Substitutions in a minibinder against a Bacillaceae replication protein

The target was a replication protein from Bacillaceae, possibly a single domain of it: MAKYRMIQTNFWTNPIVSEEMTPEDKYFFLYLLTNPHTTQIGIYRITKKQMAFDTGYSIETIHSLMDRMDRHHDVIRYNPDTRELAIKNWGKYNLHKGGKPINDCIISELQEVQDTSLIPYI

The starting design was a 92-residue minibinder: QPSSSEKKRAIIAFLLFLLLFLISNGDSEKAAKLKSRAQRLLEKAQRSRSGISSVAFDEARSAFSSFASSGEFDLDAMEALLDIFEKILDSQ

Structure prediction before any mutation:
């Protein structure tokens, strides 16, 4: 079964991405937006070990990139206790009027969120 | 029968669903008022310590399910849902 995540072309025109991100920042941010653990609502569980495995970076590099995404670029939030990652502004780009199957998926995913303080950022 | 904790989480999820779509798609005066109302109700739901009755919860779940399955997210429908959630949360 194929599973897709589409990226809007305005990713490249976002001033943070175009003007502030290094090439490694851009690659890692695209990875966070498109990996198989992503969900419809933009909050998903993932370990830093899994990020290292998927991207080929060392765990130390993942720590640095995650800190840059969260604290410097302000494009994600990560709860290391629950291992939940939230993509900032995901809803603006990815949550549109949908039919019943999509909306049921959204509700089911919202019910599984452990750290509900992440939800205002998506 | 869901537990008190499960009912609370479901109501929170329903409110978060409405809030997400109001944040993403609403820029009218009515949408702004509904967003503020949803935020207030979410805070109330999160701090609630008493259980929601099974009858009240079934009403809320049924109303939300009808809304979500319609594919219609008009502001009047959202307002009607917030009325139901507020009634439930105020009756604690």
């Amino acid at each position: 079964m194929a599973k897709y995540r589409m990226i809007q072309t305005n990713f490249w025109t976002n001033p943070i991405v175009s003007e502030e991100m290094t090439p490694e920042d851009k690659y890692f941010f695209l990875y966070l937006l498109t990996n198989p653990h992503t969900t419809q609502i933009g909050i998903y569980r993932i370990t830093k070990k899994q990020m290292a495995f998927d991207t080929g970076y060392s765990i130390e590099t993942i720590h640095s990139l995650m800190d840059r995404m969260d604290r410097h670029h302000d494009v994600i939030r990560y709860n290391p206790d629950t291992r939940e990652l939230a993509i900032k502004n995901w809803g603006k780009y990815n949550l549109h009027k949908g039919g019943k199957p999509i909306n049921d998926c959204i509700i089911s995913e919202l019910q599984e969120v452990q750290d509900t303080s992440l939800i205002p950022y998506i | 029968q869901p537990s008190s904790s499960e009912k609370k989480r479901a109501i929170i999820a329903f409110l978060l669903f409405l809030l997400l779509f109001l944040i993403s798609n609403g820029d009218s005066e009515k949408a702004a008022k509904l967003k503020s109302r949803a935020q207030r109700l979410l805070e109330k739901a999160q701090r609630s310590r008493s259980g929601i009755s099974s009858v009240a919860f079934d009403e809320a779940r049924s109303a939300f399910s009808s809304f979500a399955s319609s594919g219609e997210f008009d502001l009047d429908a959202m307002e009607a849902l917030l009325d139901i959630f507020e009634k439930i949360l105020d009756s604690q």

All structures and binding outcomes here were computed, and none was measured.

The site centred on a helical stretch of the target bearing Asn103, Ile106, Ile107, Leu110 and Gln111, flanked by a loop around Leu95 and by Ile119 and Ile122. The binder's first helix laid Ala13, Phe14, Leu16, Phe17, Leu20 and Phe21 across this largely hydrophobic surface. Its third helix and the following loop reached the target's Lys97, Lys100, Asn103 and Ile107. Each variant was made from the best design so far, called the parent, and all substitutions were in the binder.

Introduced into the starting design, Arg9→Gln and Leu16→Arg produced a loss in predicted binding. Arg9 had hydrogen-bonded to the backbone of the target's Gln111, and Leu16 had rested against its Leu110 and Ile119. The variant could not be placed reliably, so either the removal of Arg9 or a charge beside those hydrophobic residues may have been responsible.

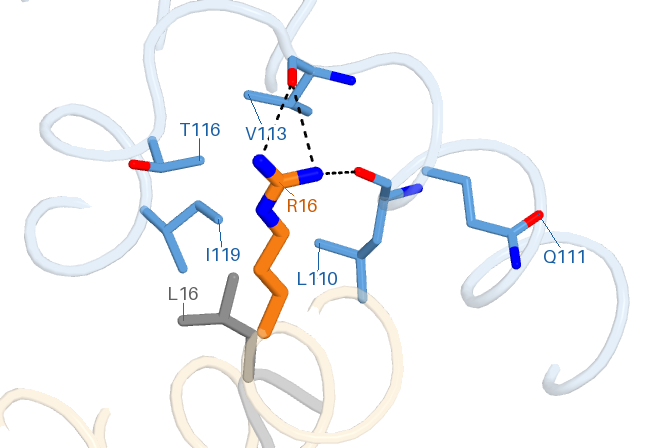
Leu16→Arg near the target's Leu110 and Ile119, with the old side chain gray, the new one orange and target residues blue. The close-ups each come from a single predicted structure, whose polar contacts are dashed; a bond that most other predictions lack is treated as absent in the text.

In the Phe21→Arg variant, the binder's modelled hold on the target was weaker. Phe21 had contacted the target's Leu95, His96 and Ile106, and no dependable arrangement emerged with arginine there. This parent may have relied on the ring's packing, and it stayed unchanged.

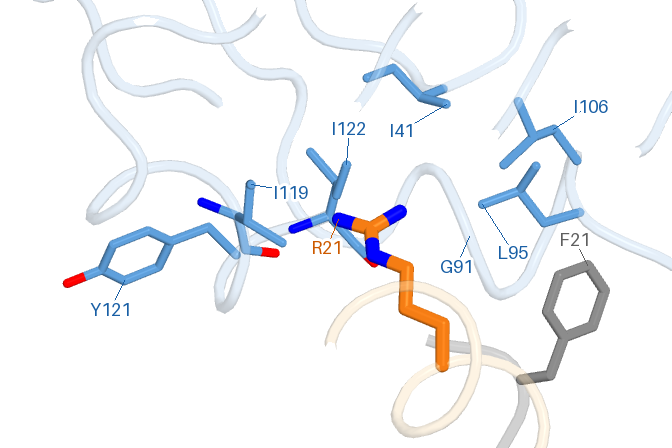
Phe21→Arg laid onto the earlier design's pose, near the target's Leu95, Ile106 and Ile122.

With Leu16→Gln and Ser24→His, the binder appeared in the prediction to bind more tightly. Gln16 only grazed the target's Leu110 and Ile119. Ser24 had hydrogen-bonded to the target backbone at Gly91, whereas His24 lay against Gly91 and Lys92 and bonded to the backbone of Lys92 and Ile122. The larger polar ring plausibly helped by bridging two parts of the target, though neither substitution was tested alone. Both were carried forward.

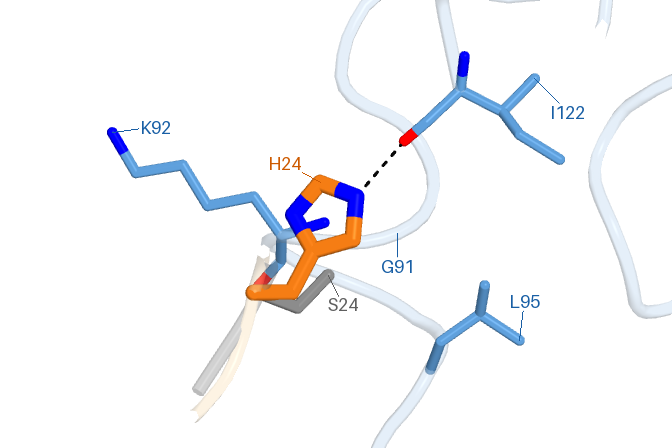
Ser24→His with the target's Gly91, Lys92, Leu95 and Ile122.

With Phe14→Tyr, Phe17→Tyr and Ser65→Glu, the binder was expected to bind more tightly. Tyr14 still met the target's Ile107. Tyr17 kept the ring's contacts with the target's Asn103, Ile106 and Ile107 and added a hydrogen bond to Asn103, as suits a spot where an amide borders hydrophobic side chains. Glu65, like the serine, scarcely reached the target's Lys100. The new bond was a possible but unisolated cause, and all three substitutions entered the parent.

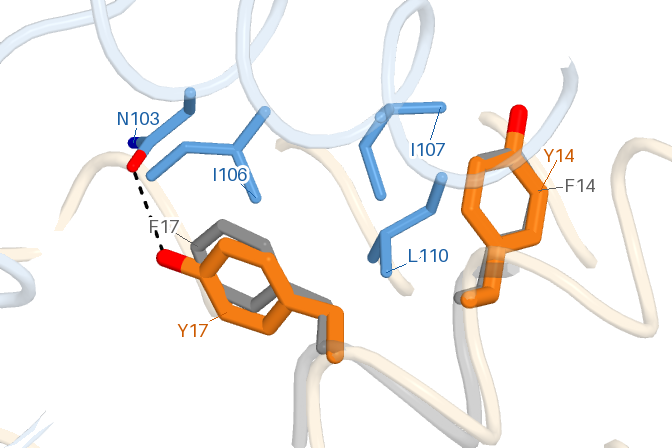
Phe17→Tyr and Phe14→Tyr with the target's Asn103, Ile106, Ile107 and Leu110.

Given Ala13→Leu and Phe64→Leu, the variant was expected to fall far short of the parent in binding. Ala13 had sat against the target's Ile107 and Gln111, and Phe64 had met Ile107 from the third helix. Crowding at position 13 and lost aromatic surface at 64 were both plausible, but there was no trustworthy complex to inspect.

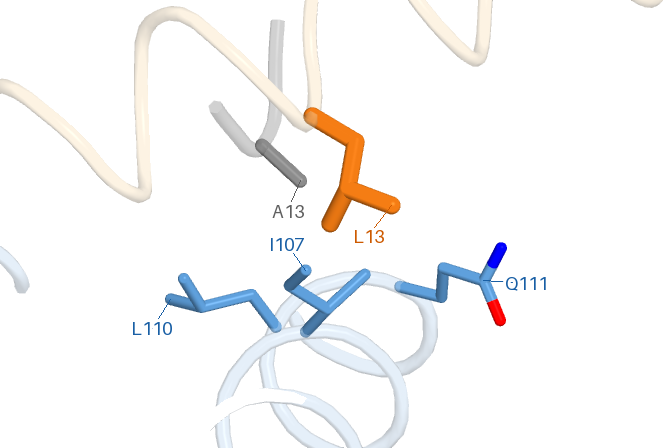
Ala13→Leu with the target's Ile107, Leu110 and Gln111.

Introduced into the parent, Ala10→Phe produced a gain in computed binding. The alanine, on the first helix, had only brushed the target's Gln111, while the phenylalanine covered both Ile107 and Gln111. The ring probably filled space that a methyl group could not, outweighing the loss of the binder's Ala13 contact with Gln111. Phe10 was kept.

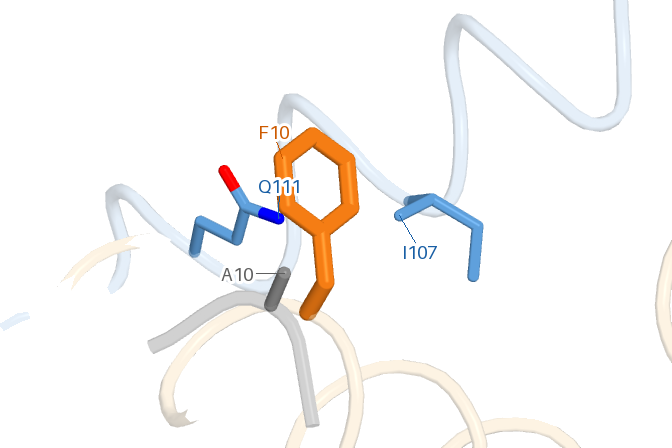
Ala10→Phe with the target's Ile107 and Gln111.

In the variant with Ser69→Asp and Phe73→Tyr, the predicted hold was stronger. Ser69, on the third helix, had hardly engaged the target's Asn103. Asp69 hydrogen-bonded to it and leaned on the target's Lys100, a suitable neighbour for a carboxylate. Loop position 73 made no persistent contact with either ring, so the contacts pointed to Asp69 without proving its role. Both were retained.

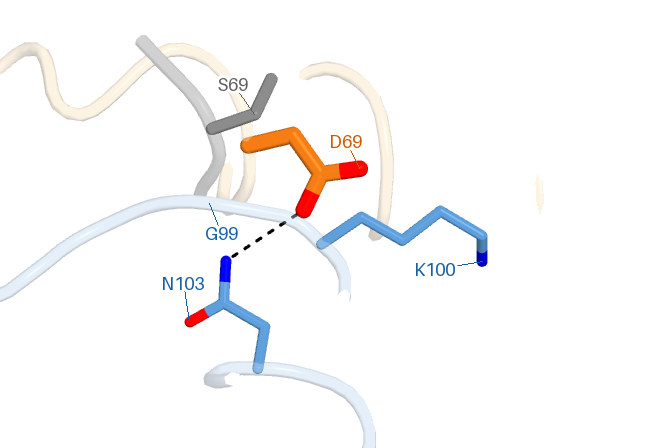
Ser69→Asp with the target's Gly99, Lys100 and Asn103.

With Phe64→Pro and Glu65→Asp, the modelled binder appeared to bind far less tightly. Pro64 gave up the contact with the target's Ile107. Asp65 preserved the salt bridge that Glu65 had by then formed with the target's Lys100, and stayed near the like charge of its Asp104. Further along, the binder's Ala68 lost its backbone hydrogen bond to the target's Asn103, and Asp69 left Lys100. Proline may therefore have disturbed the third helix besides removing a ring.

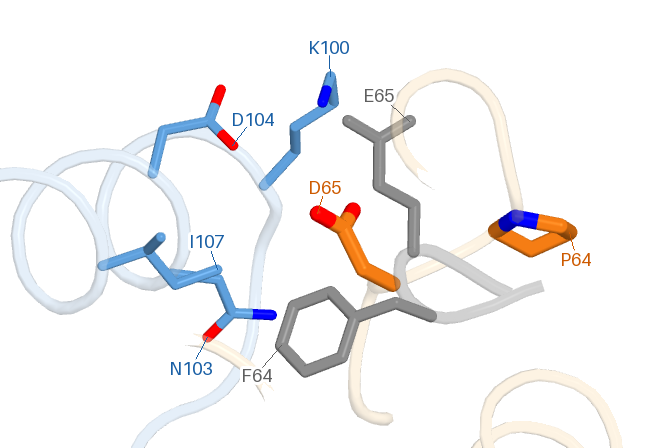
Glu65→Asp and Phe64→Pro with the target's Lys100, Asn103, Asp104 and Ile107.

With Gln16→Arg and Tyr17→Leu, the binder was expected to bind much less tightly. In the parent, Gln16 touched the target's Ile119, while Tyr17 bonded to its Asn103 and covered Ile106 and Ile107. The variant found no convincing position. Leucine could not supply that hydrogen bond, and arginine at 16 had again accompanied a loss, but their effects could not be separated.

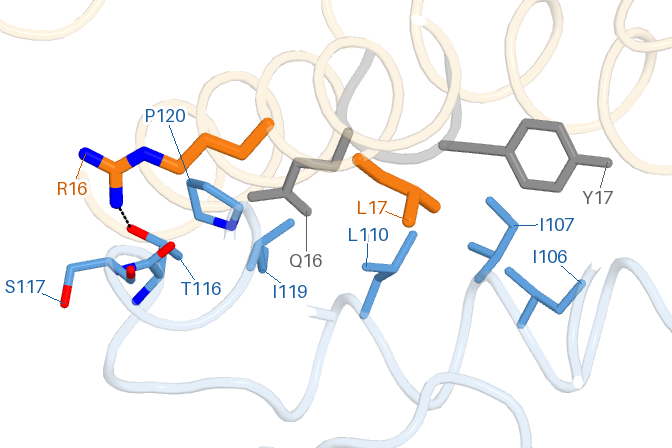
Gln16→Arg and Tyr17→Leu with the target's Ile106, Ile107, Leu110 and Ile119.

Given Leu20→Met, the variant was expected to fall short of the parent in binding. Leu20 had nestled against the target's Ile119 and Ile122, and methionine reached these plus Leu95 and Leu110. The wider contacts did not explain the loss; perhaps the branched, less flexible leucine fitted at lower cost.

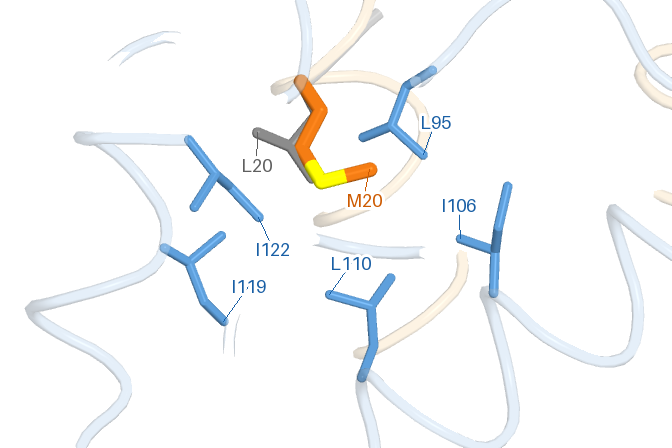
Leu20→Met with the target's Leu95, Leu110, Ile119 and Ile122.

Introduced together, Tyr17→Leu and Leu20→Ser produced a large loss in predicted binding. They removed the ring that had met the target's Asn103, Ile106 and Ile107, and put a small polar group where leucine had met its Ile119 and Ile122. No reliable complex resulted, probably because the middle of the binding face had been stripped.

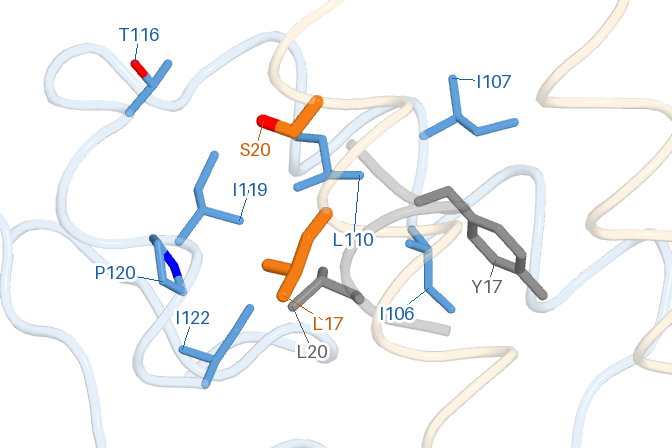
Tyr17→Leu and Leu20→Ser with the target's Ile106, Ile107, Ile119 and Ile122.

In the variant with Pro2→Met and Phe21→Arg, the computed hold was stronger. Position 2 stayed out of the interface. Phe21 no longer had a lasting target contact in this parent, whereas Arg21 lay along the target's Leu95 and hydrogen-bonded to the backbone of Leu95 and His96. That might explain the contrast with the earlier Phe21→Arg variant, since there was now little packing to sacrifice, although a contribution from Met2 could not be excluded. Both were carried forward.

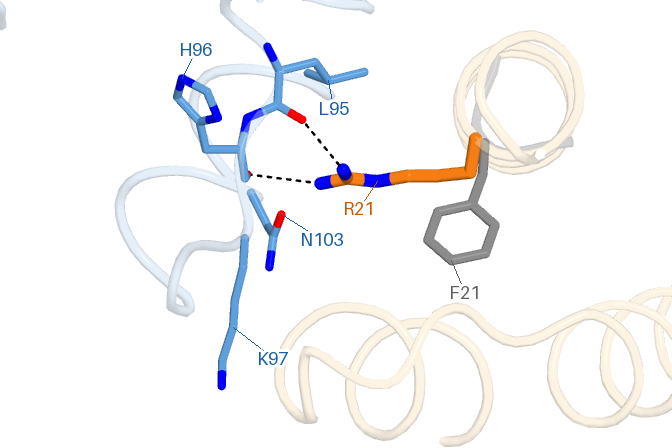
Phe21→Arg with the target's Leu95, His96, Lys97 and Asn103.

With Leu20→Met and Ala68→Leu, the binder appeared by computation to bind far less tightly. Met20 exchanged the target's Ile119 for Leu95 while keeping Ile122. Leu68 still touched the target's Asn103 but lost the backbone hydrogen bond to it, and the binder's Glu65 lost its salt bridge. Methionine alone had cost less in an earlier parent, suggesting that bulk at 68 added to the damage.

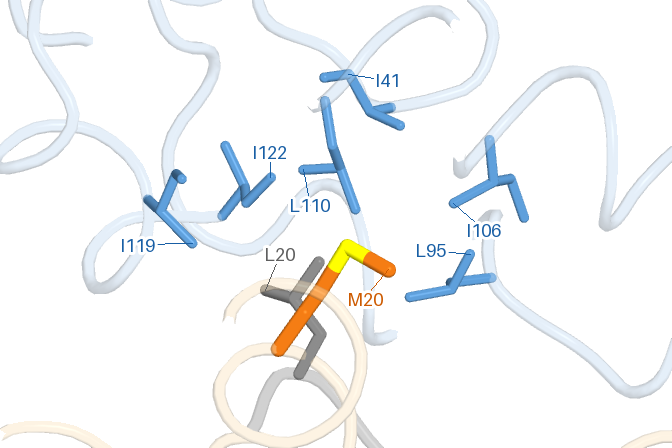
Leu20→Met with the target's Leu95, Ile106, Ile119 and Ile122.

With Phe64→Arg, the binder was expected to bind much less tightly. A charged group replaced the ring that had rested on the target's Ile107, and the binding geometry became uncertain. This single substitution showed that position 64 mattered in the predictions, and it agreed with the leucine and proline variants in suggesting a need for the aromatic ring.

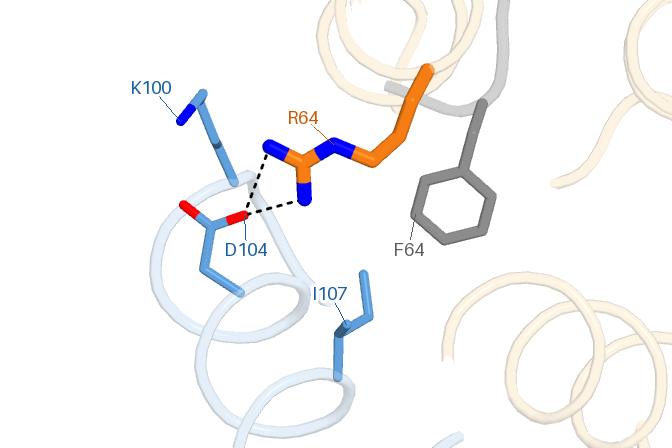
Phe64→Arg with the target's Lys100, Asp104 and Ile107.

Given Ile23→Lys and Glu59→Arg, the variant was expected to surpass the parent in binding. Ile23 had simply touched the target's Pro120. Lys23 lay against its Ile122 and hydrogen-bonded to the backbone of Pro120 and Tyr121, a natural use of a long chain ending in an amine. Position 59, on the third helix, made no sustained contact before or after, though its charge reversal could have acted indirectly. This variant became the parent.

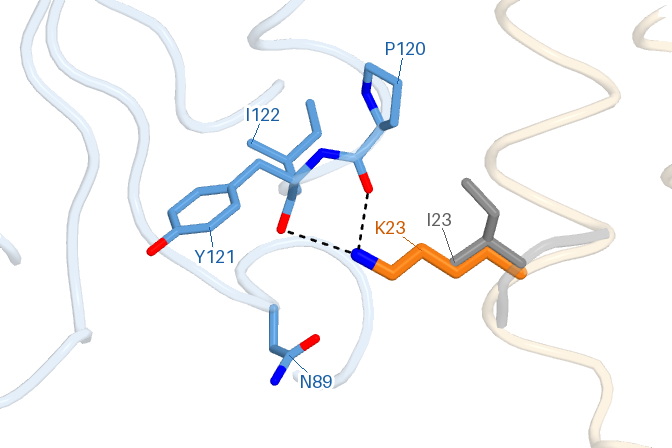
Ile23→Lys with the target's Asn89, Pro120, Tyr121 and Ile122.

Introduced into that parent, Arg21→Met and Tyr73→Phe produced essentially no net change in predicted binding. Met21 lost the bonds to the target's Leu95 and His96, and Phe73 lacked even the tyrosine's glancing contacts. New packing elsewhere, including the binder's Leu20 on the target's Leu95, may have compensated. Arginine's bonds thus seemed dispensable, but the parent was retained.

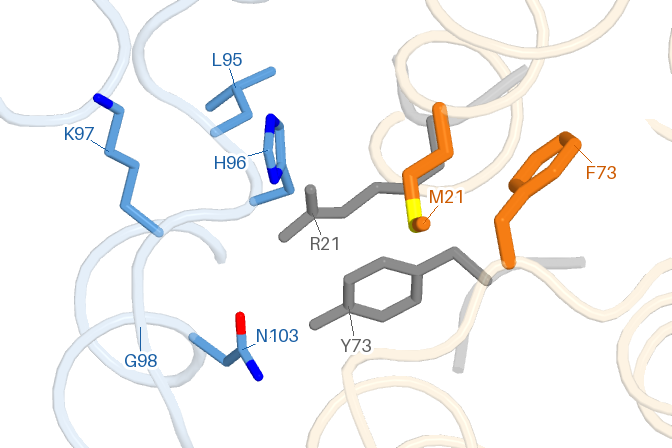
Arg21→Met and Tyr73→Phe with the target's Leu95, His96, Lys97 and Gly98.

In the variant with Lys33→Arg and Phe57→Val, the modelled hold was weaker. Neither position, on the second and third helices respectively, engaged the target before or after, so direct contacts offered no explanation. The binder's Phe10 and Ala13 both lost touch with the target's Ile107, hinting that a change within the binder had shifted its binding face.

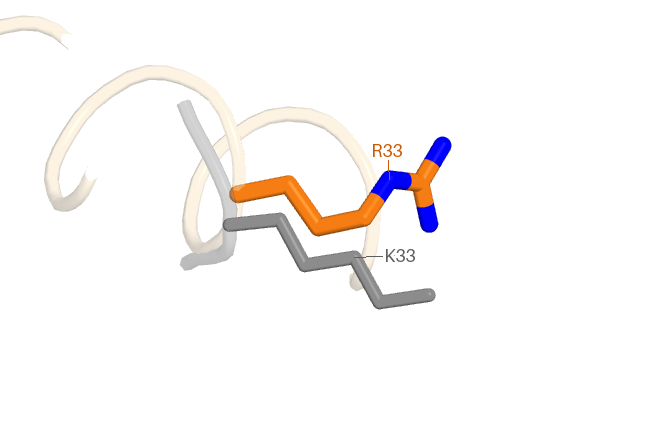
Lys33→Arg, with no target residue close enough to be drawn.

The best design overall was therefore the one that had acquired Ile23→Lys and Glu59→Arg, and it was predicted to bind far better than the start, with a confidently modelled interface: QMSSSEKKRFIIAYLQYLLLRLKHNGDSEKAAKLKSRAQRLLEKAQRSRSGISSVAFDRARSAFESFADSGEYDLDAMEALLDIFEKILDSQ

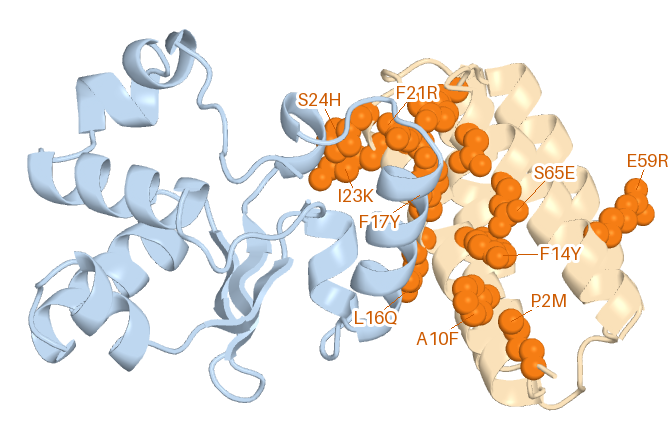
The final complex, with the target pale blue, the binder pale orange and side chains that differ from the start as orange spheres.

The predictions favored a binder that surrounded the target's Ile107 with aromatic rings at positions 10, 14, 17 and 64 and a small alanine at 13, while leucine at 20 and glutamine at 16 met the patch formed by the target's Leu110, Ile119 and Ile122. Around that core they favored hydrogen bonds to the target backbone from Lys23, His24 and, depending on context, Arg21. The target's Asn103 was served by the binder's Tyr17, Asp69 and Ala68 backbone, and its Lys100 by acidic residues at 65 and 69, although most of these polar choices were tested only in combination. The predictions argued most directly against replacing the binder's Phe64 or Leu20. Paired substitutions also cast doubt on bulk at 13 or 68, arginine at 16, leucine at 17, and the assumption that positions away from the interface were free to change.